# Minibinder variants against an octopus lipocalin/cytosolic fatty-acid binding domain-containing protein

Target sequence: MESFVGKWEQIDDEIPNHDAFLNTAGISEDRKKKMKTKSVIEYQPSGSQWKHVATDKKSKASQSYLFELGVPAVAEDLYGHKFKVVTNIEDRNKMKEVYTEWCDFDVNVVREISGNVMHITLTVKDVSCKVTFKKIV

Starting minibinder: SRRREREARIRELRRELAELRRMLGAFKSHLGSTLRRLRRAGSGRERRSSREFAEVLRRVIASTRRDIAETERELAEAQ

The predicted pose of the binder on its target:
Amino acid sequence: MESFVGKWEQIDDEIPNHDAFLNTAGISEDRKKKMKTKSVIEYQPSGSQWKHVATDKKSKASQSYLFELGVPAVAEDLYGHKFKVVTNIEDRNKMKEVYTEWCDFDVNVVREISGNVMHITLTVKDVSCKVTFKKIV
Amino acid sequence: SRRREREARIRELRRELAELRRMLGAFKSHLGSTLRRLRRAGSGRERRSSREFAEVLRRVIASTRRDIAETERELAEAQ
Repeated sequence: MESFVGKWEQIDDEIPNHDAFLNTAGISEDRKKKMKTKSVIEYQPSGSQWKHVATDKKSKASQSYLFELGVPAVAEDLYGHKFKVVTNIEDRNKMKEVYTEWCDFDVNVVREISGNVMHITLTVKDVSCKVTFKKIV
Repeated sequence: SRRREREARIRELRRELAELRRMLGAFKSHLGSTLRRLRRAGSGRERRSSREFAEVLRRVIASTRRDIAETERELAEAQ
């Protein structure tokens, strides 16, 4: 987790393959319309747990959750949809997550760090999209 | 006091600007090493991977430069 600690700003103006990913996930058109924001994510230690914070860059609205590695946690996305997440560390620079209840299918998420750049790959069934973040502090 | 608040904001903006400049240097250094890997790549896969990541770093540098310019404007307005 130490490598992931800090704030990370999304740099994508448009996410490649995002519509294909959302369509495969079965996300309704109304829900997709709300998902048009860039975010800042933050990881920080919180006692024996970890804290994930997501913030909308424009509105400054935020959502956060506490988690332990390997333990299901209740989370909420920036658009009000509650889901469950299990987070594991594969190596110093690679995190793997599984979302359930975010859509009708499991979402496999891989977060990989290379220097001060993080790539987040989200996959439903066999369709993926990739989001790019830069470290800002 | 409004004066103390303004001075605190100026100090905060200066700290942010210093961090952004440090981050810009780090991204530029990483781009340099990535371009060296691209020139020395022994396989097509390695060459494609290095080229793609260099493109990412160029976008990251541009984003960081925009953040610096915005922070400089805010600092000028606060002074």

All structures and binding effects described here are model predictions, and experiments might show something different.

## 1. D67Y

The first variant replaces D67, on the binder's second helix, with tyrosine. The aspartate forms a salt bridge with target K134 and lies close to the like-charged target E9.

The variant underperforms the starting design in silico by a wide margin, and no reliable binding pose emerges. Tyrosine removes any repulsion from E9 but cannot form the salt bridge, which suggests that the attraction to K134 matters more. The bulk of the ring may also contribute.

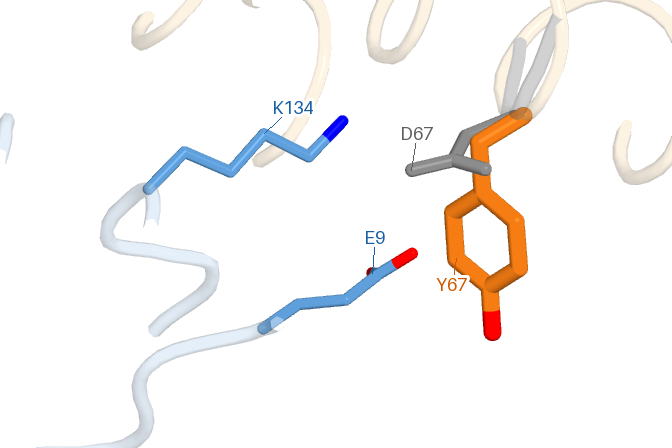
D67Y superimposed on the earlier design's pose near target E9 and K134, with the old side chain in gray, the new one in orange and target residues in blue. Only one of the repeated predictions is pictured each time, with dashes for its possible hydrogen bonds; the description keeps to bonds found in a majority of the models.

## 2. D67M

Binder D67, which pairs with target K134 beside E9, now becomes methionine, a flexible and uncharged residue.

Predicted affinity decreases sharply, and the binder cannot be placed with confidence. Since a slender side chain fares poorly as well, ring size alone is unlikely to explain the tyrosine result. Both mutations remove the carboxylate that faces K134.

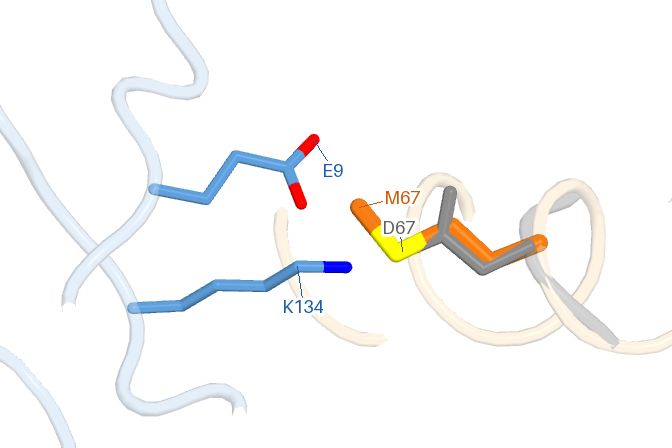
D67M superimposed on the earlier design's pose, with target E9 and K134.

## 3. M23R and T64D

This variant adds a positive charge to the binder's first helix and a negative charge to its second. M23 rests against target N116 and K135, while T64 hydrogen-bonds to target K134.

The pair is strongly disfavored by the calculation, which finds no dependable pose. Arginine may be repelled by K135, and aspartate may not reproduce the hydrogen bond made by threonine. The variant does not separate these possibilities.

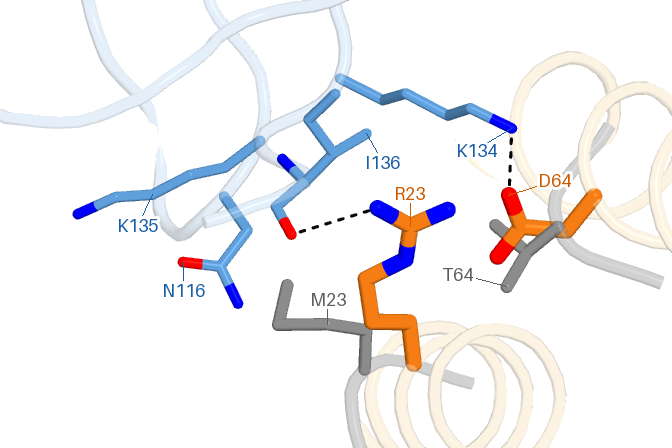
M23R and T64D with target N116, K134, K135 and I136.

## 4. F27Y

F27, on the binder's first helix, packs against target N116 and K134. Tyrosine keeps its ring and adds a hydroxyl group.

This variant ranks lower than the starting design. The binder adopts a different pose, in which Y27 contacts target V5 and P45. The extended ring may fit the original site poorly, although with the whole pose altered, the loss is hard to trace to one contact.

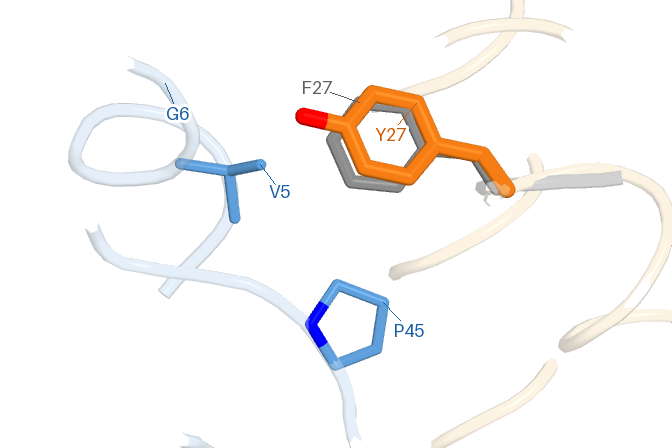
F27Y with target V5, G6 and P45, the old binder superimposed on the new pose.

## 5. M23E

Glutamate replaces binder M23, whose largely nonpolar side chain lies against target N116 and K135.

The result is a large decrease in predicted affinity, with no well-defined complex. An acid might seem a natural partner for K135, but lysine also offers a hydrocarbon stem for packing. Methionine may use that surface, where a carboxylate would lose water without necessarily reaching the charged tip.

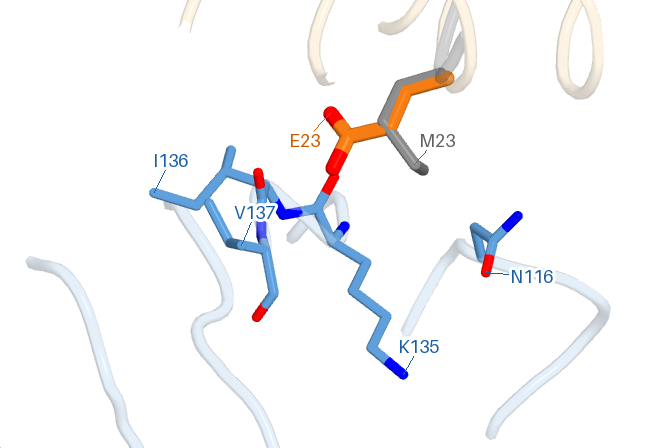
M23E superimposed on the earlier design's pose, with target N116, K135, I136 and V137.

## 6. M23Q

The same binder methionine, in contact with target N116 and K135, is changed to glutamine, which is similar in length and polar but neutral.

The variant falls far below the starting design in the ranking, and its placement is uncertain. Charge is therefore unlikely to be the whole problem with glutamate. Together, the two results suggest that position 23 needs a nonpolar side chain.

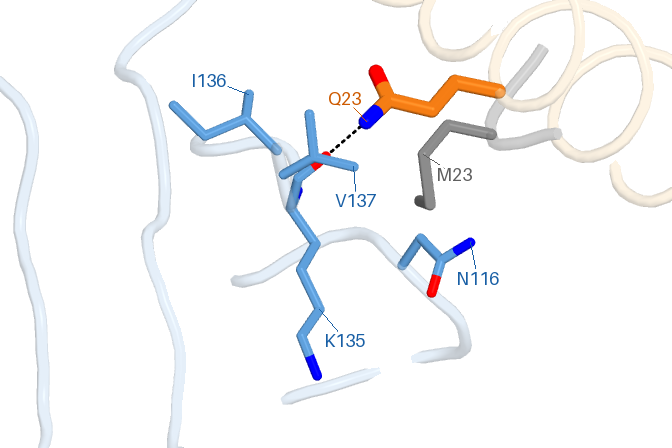
M23Q with target N116, K135, I136 and V137.

## 7. F53G and V56A

Two side chains on the binder's second helix are cut back together. F53 covers target S114, V117 and H119, and V56 also touches H119.

The variant underperforms heavily in silico and yields no trustworthy pose. The mutations remove much of the nonpolar surface facing these strand residues, and glycine may also destabilize the helix. The share of the loss due to each mutation is unknown.

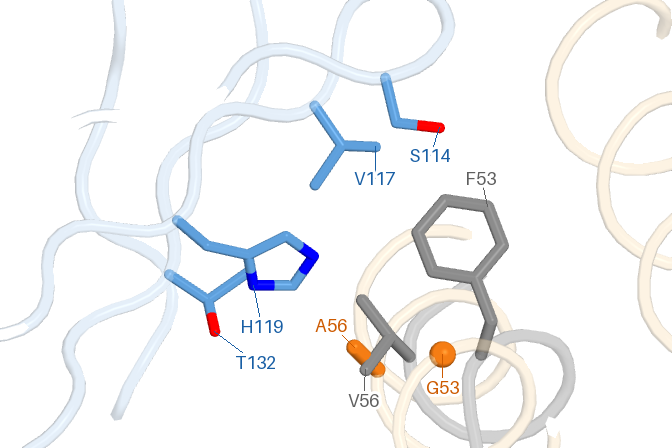
F53G and V56A with target S114, V117, H119 and T132.

## 8. E19R

This mutation reverses the charge of E19, a residue on the binder's first helix that only grazes target I136.

Predicted affinity decreases relative to the starting design. R19 makes the same marginal contact with I136, so the contacts do not explain the result. One possibility is that added positive charge is unwelcome near the target segment carrying K134 and K135.

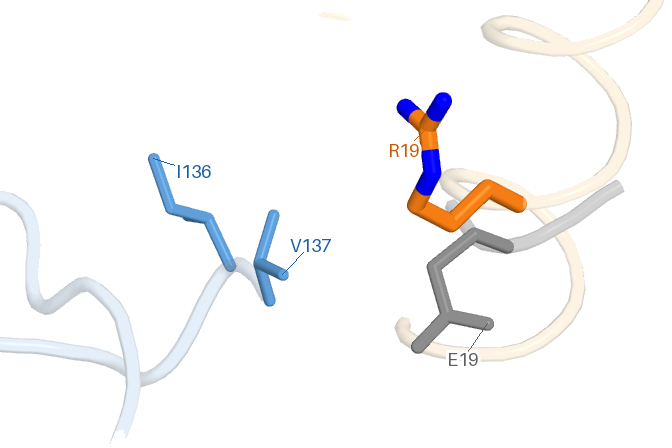
E19R with target I136 and V137.

## 9. S63E

S63, on the binder's second helix, sits against target I11 and hydrogen-bonds to target K134. Glutamate puts a longer, charged side chain in its place.

The calculation strongly disfavors this variant and does not settle on a pose. Although glutamate could in principle pair with K134, it may be too large for the space serine occupies. It also adds negative charge near binder D67 and the acidic target residues E9 and D12.

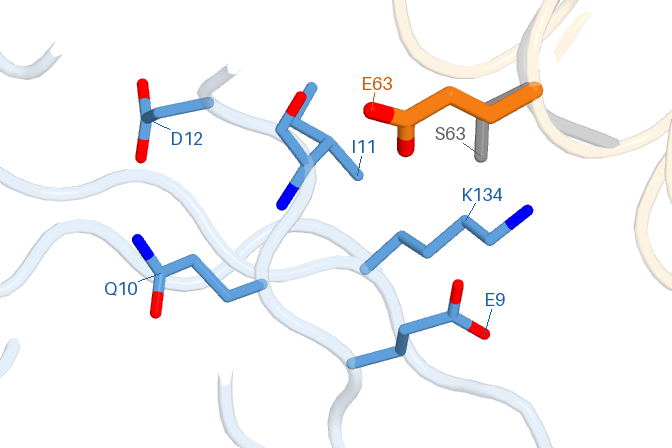
S63E superimposed on the earlier design's pose, with target E9, Q10, I11, D12 and K134.

## 10. M23L

Binder M23, which packs against target N116 and K135, is exchanged for leucine, a branched nonpolar residue of similar size.

The variant outperforms the starting design in silico and becomes the best design so far, so M23L is carried forward. L23 keeps both contacts and also reaches target I136, while binder V60 loses its contact with target I11. Leucine probably supplies the nonpolar surface that glutamate and glutamine lack, in a shape that fits against I136 better than methionine does.

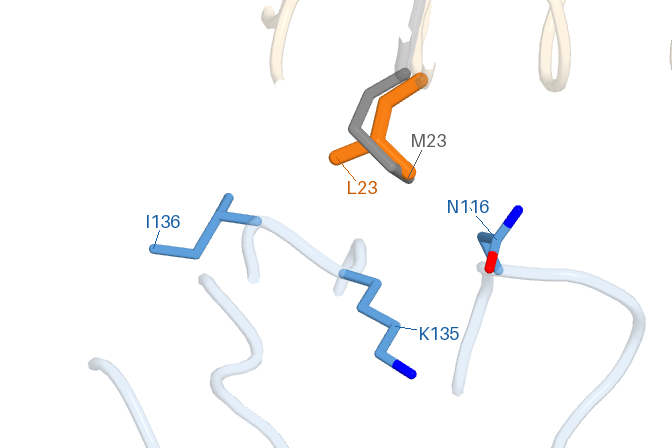
M23L with target N116, K135 and I136.

## 11. D67Y with L23 in place

Tyrosine is introduced at binder position 67 in the design that now carries L23. Here too, D67 forms a salt bridge with target K134 and lies near target E9.

The variant ranks far lower than the best design so far and has no reliable pose. The added packing on the first helix apparently cannot make up for losing the aspartate on the second.

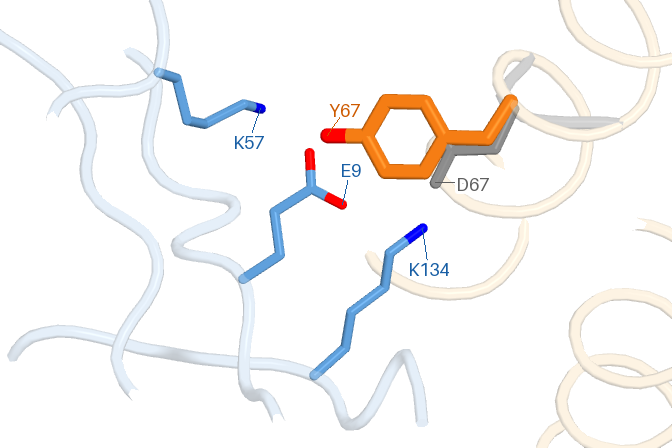
D67Y superimposed on the earlier design's pose, with target E9, K57 and K134.

## 12. L23W

Binder L23 contacts target N116, K135 and I136. This variant replaces it with tryptophan, the largest aromatic residue.

Predicted affinity drops steeply, and the position of the binder is no longer well determined. Hydrophobicity alone does not seem sufficient here. The rigid indole is probably too bulky for a site that accommodates methionine and leucine.

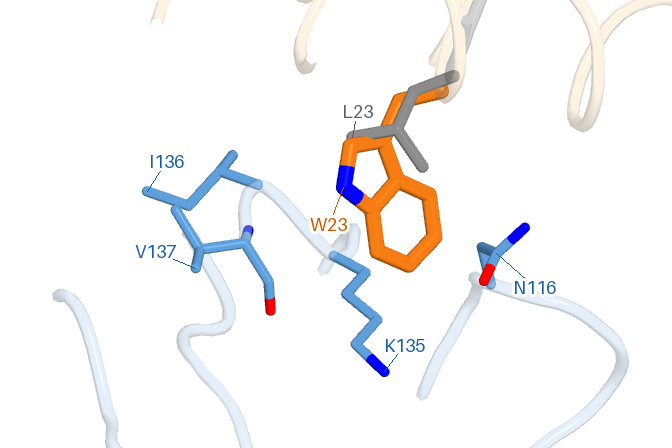
L23W superimposed on the earlier design's pose, with target N116, K135, I136 and V137.

## 13. D67E

This mutation keeps the negative charge of binder D67 and lengthens the side chain by one methylene group. The aspartate is paired with target K134, close to target E9.

Compared with the best design so far, the variant underperforms greatly in silico, with no credible pose. The position thus appears to depend on reach as well as charge. A longer side chain could carry the carboxylate past K134 or closer to E9.

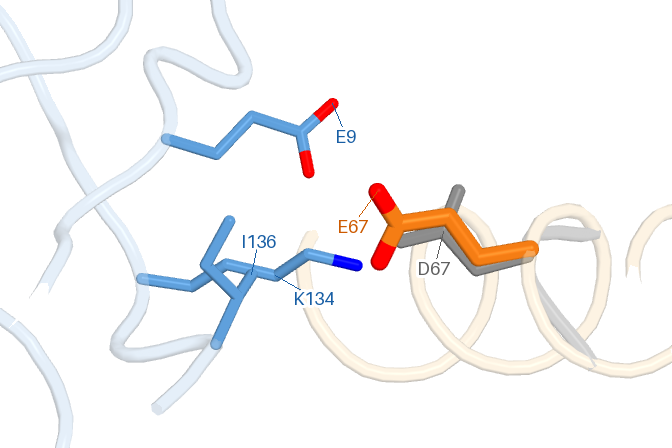
D67E superimposed on the earlier design's pose, with target E9, K134 and I136.

## 14. F53Y and D67Y

Two tyrosines enter the binder's second helix. One replaces F53, which lies on target S114, V117 and H119, and the other replaces D67, the partner of target K134 and neighbor of E9.

The combination is heavily disfavored by the calculation, and the binding geometry is unresolved. D67Y alone already causes a large loss in this background, so the result says little about whether position 53 tolerates a hydroxyl group.

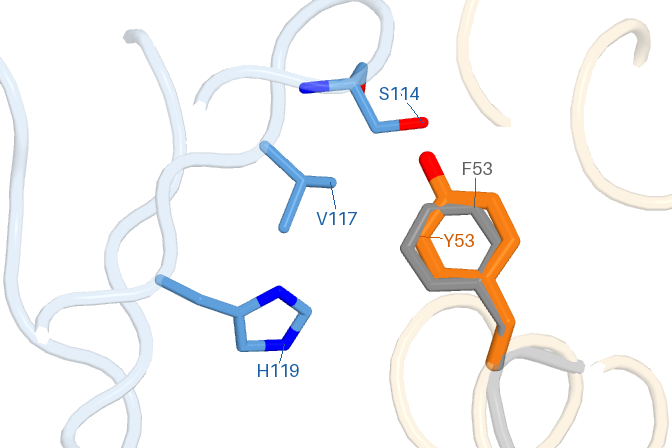
F53Y superimposed on the earlier design's pose, with target S114, V117 and H119.

## 15. F27L

In the best design so far, binder F27 packs against target N116. Leucine keeps the position nonpolar but replaces the flat ring with a smaller, branched group.

This variant ranks much lower, and no convincing pose is found. Leucine may be unable to reproduce the packing of the ring, and it has no polar group to offer the N116 amide in exchange.

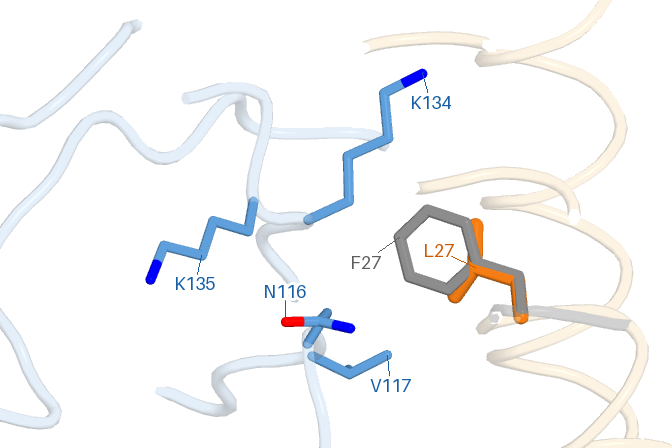
F27L superimposed on the earlier design's pose, with target N116, V117, K134 and K135.

## 16. F27D

Binder F27, with its ring against target N116, is next replaced by the short, negatively charged aspartate.

Predicted affinity increases, and F27D joins M23L in the best design so far. D27 forms a hydrogen bond with N116. Elsewhere, binder V56 gains packing against target V117 and H119, while L23 loses contact with N116.

The hydrogen bond plausibly more than repays the loss of the ring, which leucine cannot do. Tyrosine is also able to hydrogen-bond, but its hydroxyl lies much farther from the backbone, so a short polar side chain seems to be what suits N116.

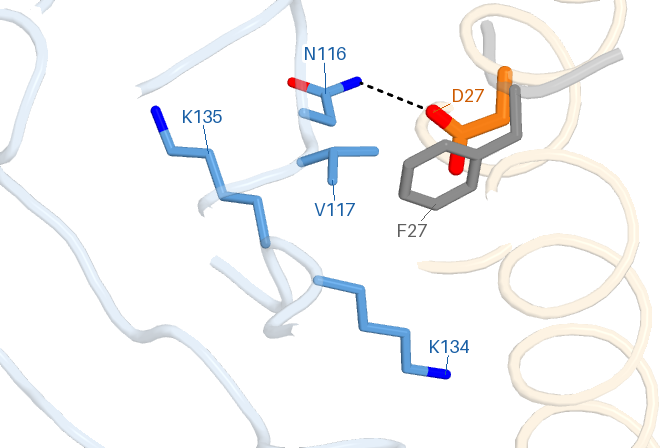
F27D with target N116, V117, K134 and K135.

## 17. L23M and L57F

This variant restores methionine at binder position 23 and enlarges L57 on the second helix. At this stage L23 packs against target I136, and L57 makes only glancing contact with target V117.

The variant underperforms the best design so far by a large margin in silico. M23 contacts N116 and K135 instead of I136, and F57 packs on S114 and V117. Binder F53 loses those same two residues, and V56 loses V117. New contacts join binder H30 to target G115 and binder V60 to V117, and binder E52 forms a salt bridge with target K130.

These additions do not rescue the design. F57 may displace F53 from a better fit, but methionine has already ranked below leucine at position 23, so the loss cannot be assigned to L57F alone.

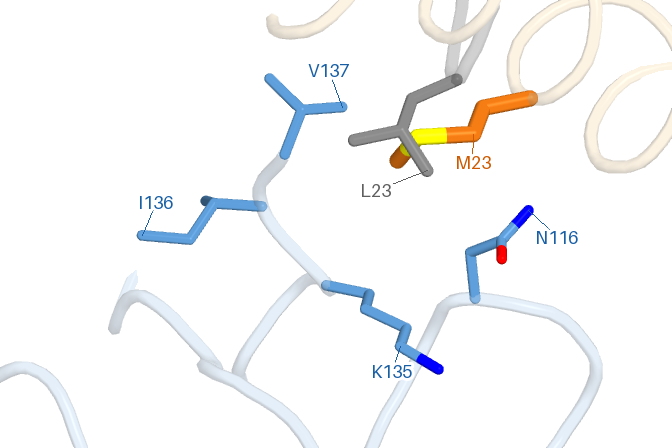
L23M with target N116, K135, I136 and V137.

## 18. L20E and A26E

Two glutamates are placed on the binder's first helix. L20 has no consistent contact with the target, and A26 only brushes target N116.

The pair is favored by the calculation over the best design so far, and both mutations are kept. E20 packs against target V137, and E26 hydrogen-bonds to N116 alongside D27. Binder E16 also gains contact with V137, and L23 regains K135.

The second hydrogen-bonding partner for N116 and the packing at the end of the target chain may both help, as may extra negative charge near K134 and K135. Neither mutation is tested alone, so the gain belongs to the pair.

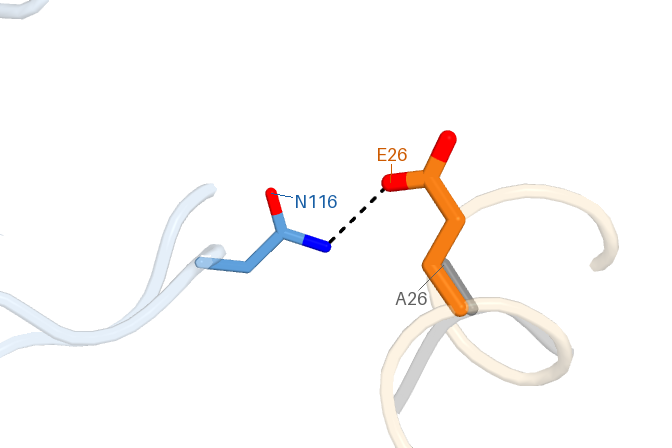
A26E with target N116.

## Final design

The best design overall carries L20E, M23L, A26E and F27D, all on the first helix. It ranks far higher than the starting design, and its interface is predicted with confidence.

Final sequence: SRRREREARIRELRRELAEERRLLGEDKSHLGSTLRRLRRAGSGRERRSSREFAEVLRRVIASTRRDIAETERELAEAQ

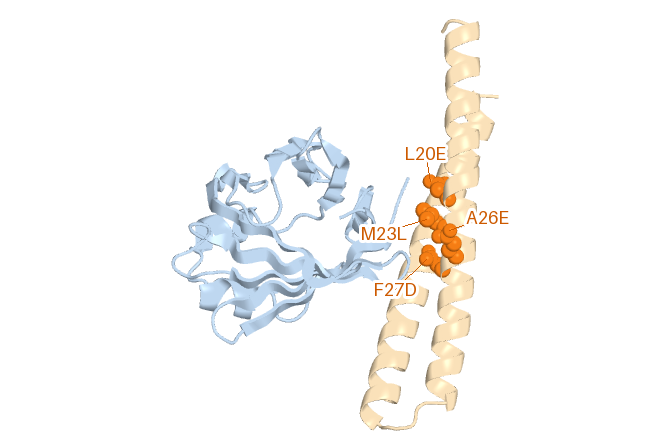
The final complex, with the target in pale blue, the binder in pale orange and the side chains that differ from the start as orange spheres.

## What the predictions favor against this target

On the second helix, the predictions favor preserving the group around target K134. Binder D67 supplies a salt bridge, S63 and T64 supply hydrogen bonds, and V60 packs against the lysine. Position 67 appears to need a short acid despite the nearby target E9, since tyrosine, methionine and even glutamate are strongly disfavored. At position 63, the small serine is much preferred to glutamate.

Farther along that helix, binder F53 and V56 provide nonpolar cover for the strand surface formed by target S114, V117 and H119, and H30 from the first helix also touches S114. The calculations argue against shrinking F53 and V56 together. Crowding them with a ring at position 57 may also be harmful, although that mutation is never isolated.

On the first helix, position 23 is best served by a medium-sized nonpolar side chain against target K135 and I136. Leucine ranks above methionine, while glutamate, glutamine and tryptophan are poor choices. Target N116 is best matched by hydrogen-bonding partners, with aspartate at binder position 27 and, in the final design, glutamate at 26. Leucine and tyrosine at 27 both rank below the original phenylalanine. Binder E16, E19 and E20 lie against target V137, and arginine at 19 is disfavored.

Overall, the predictions favor closely fitted nonpolar packing together with acidic side chains of the appropriate length, and they do not reward adding an acid simply because a target lysine is nearby.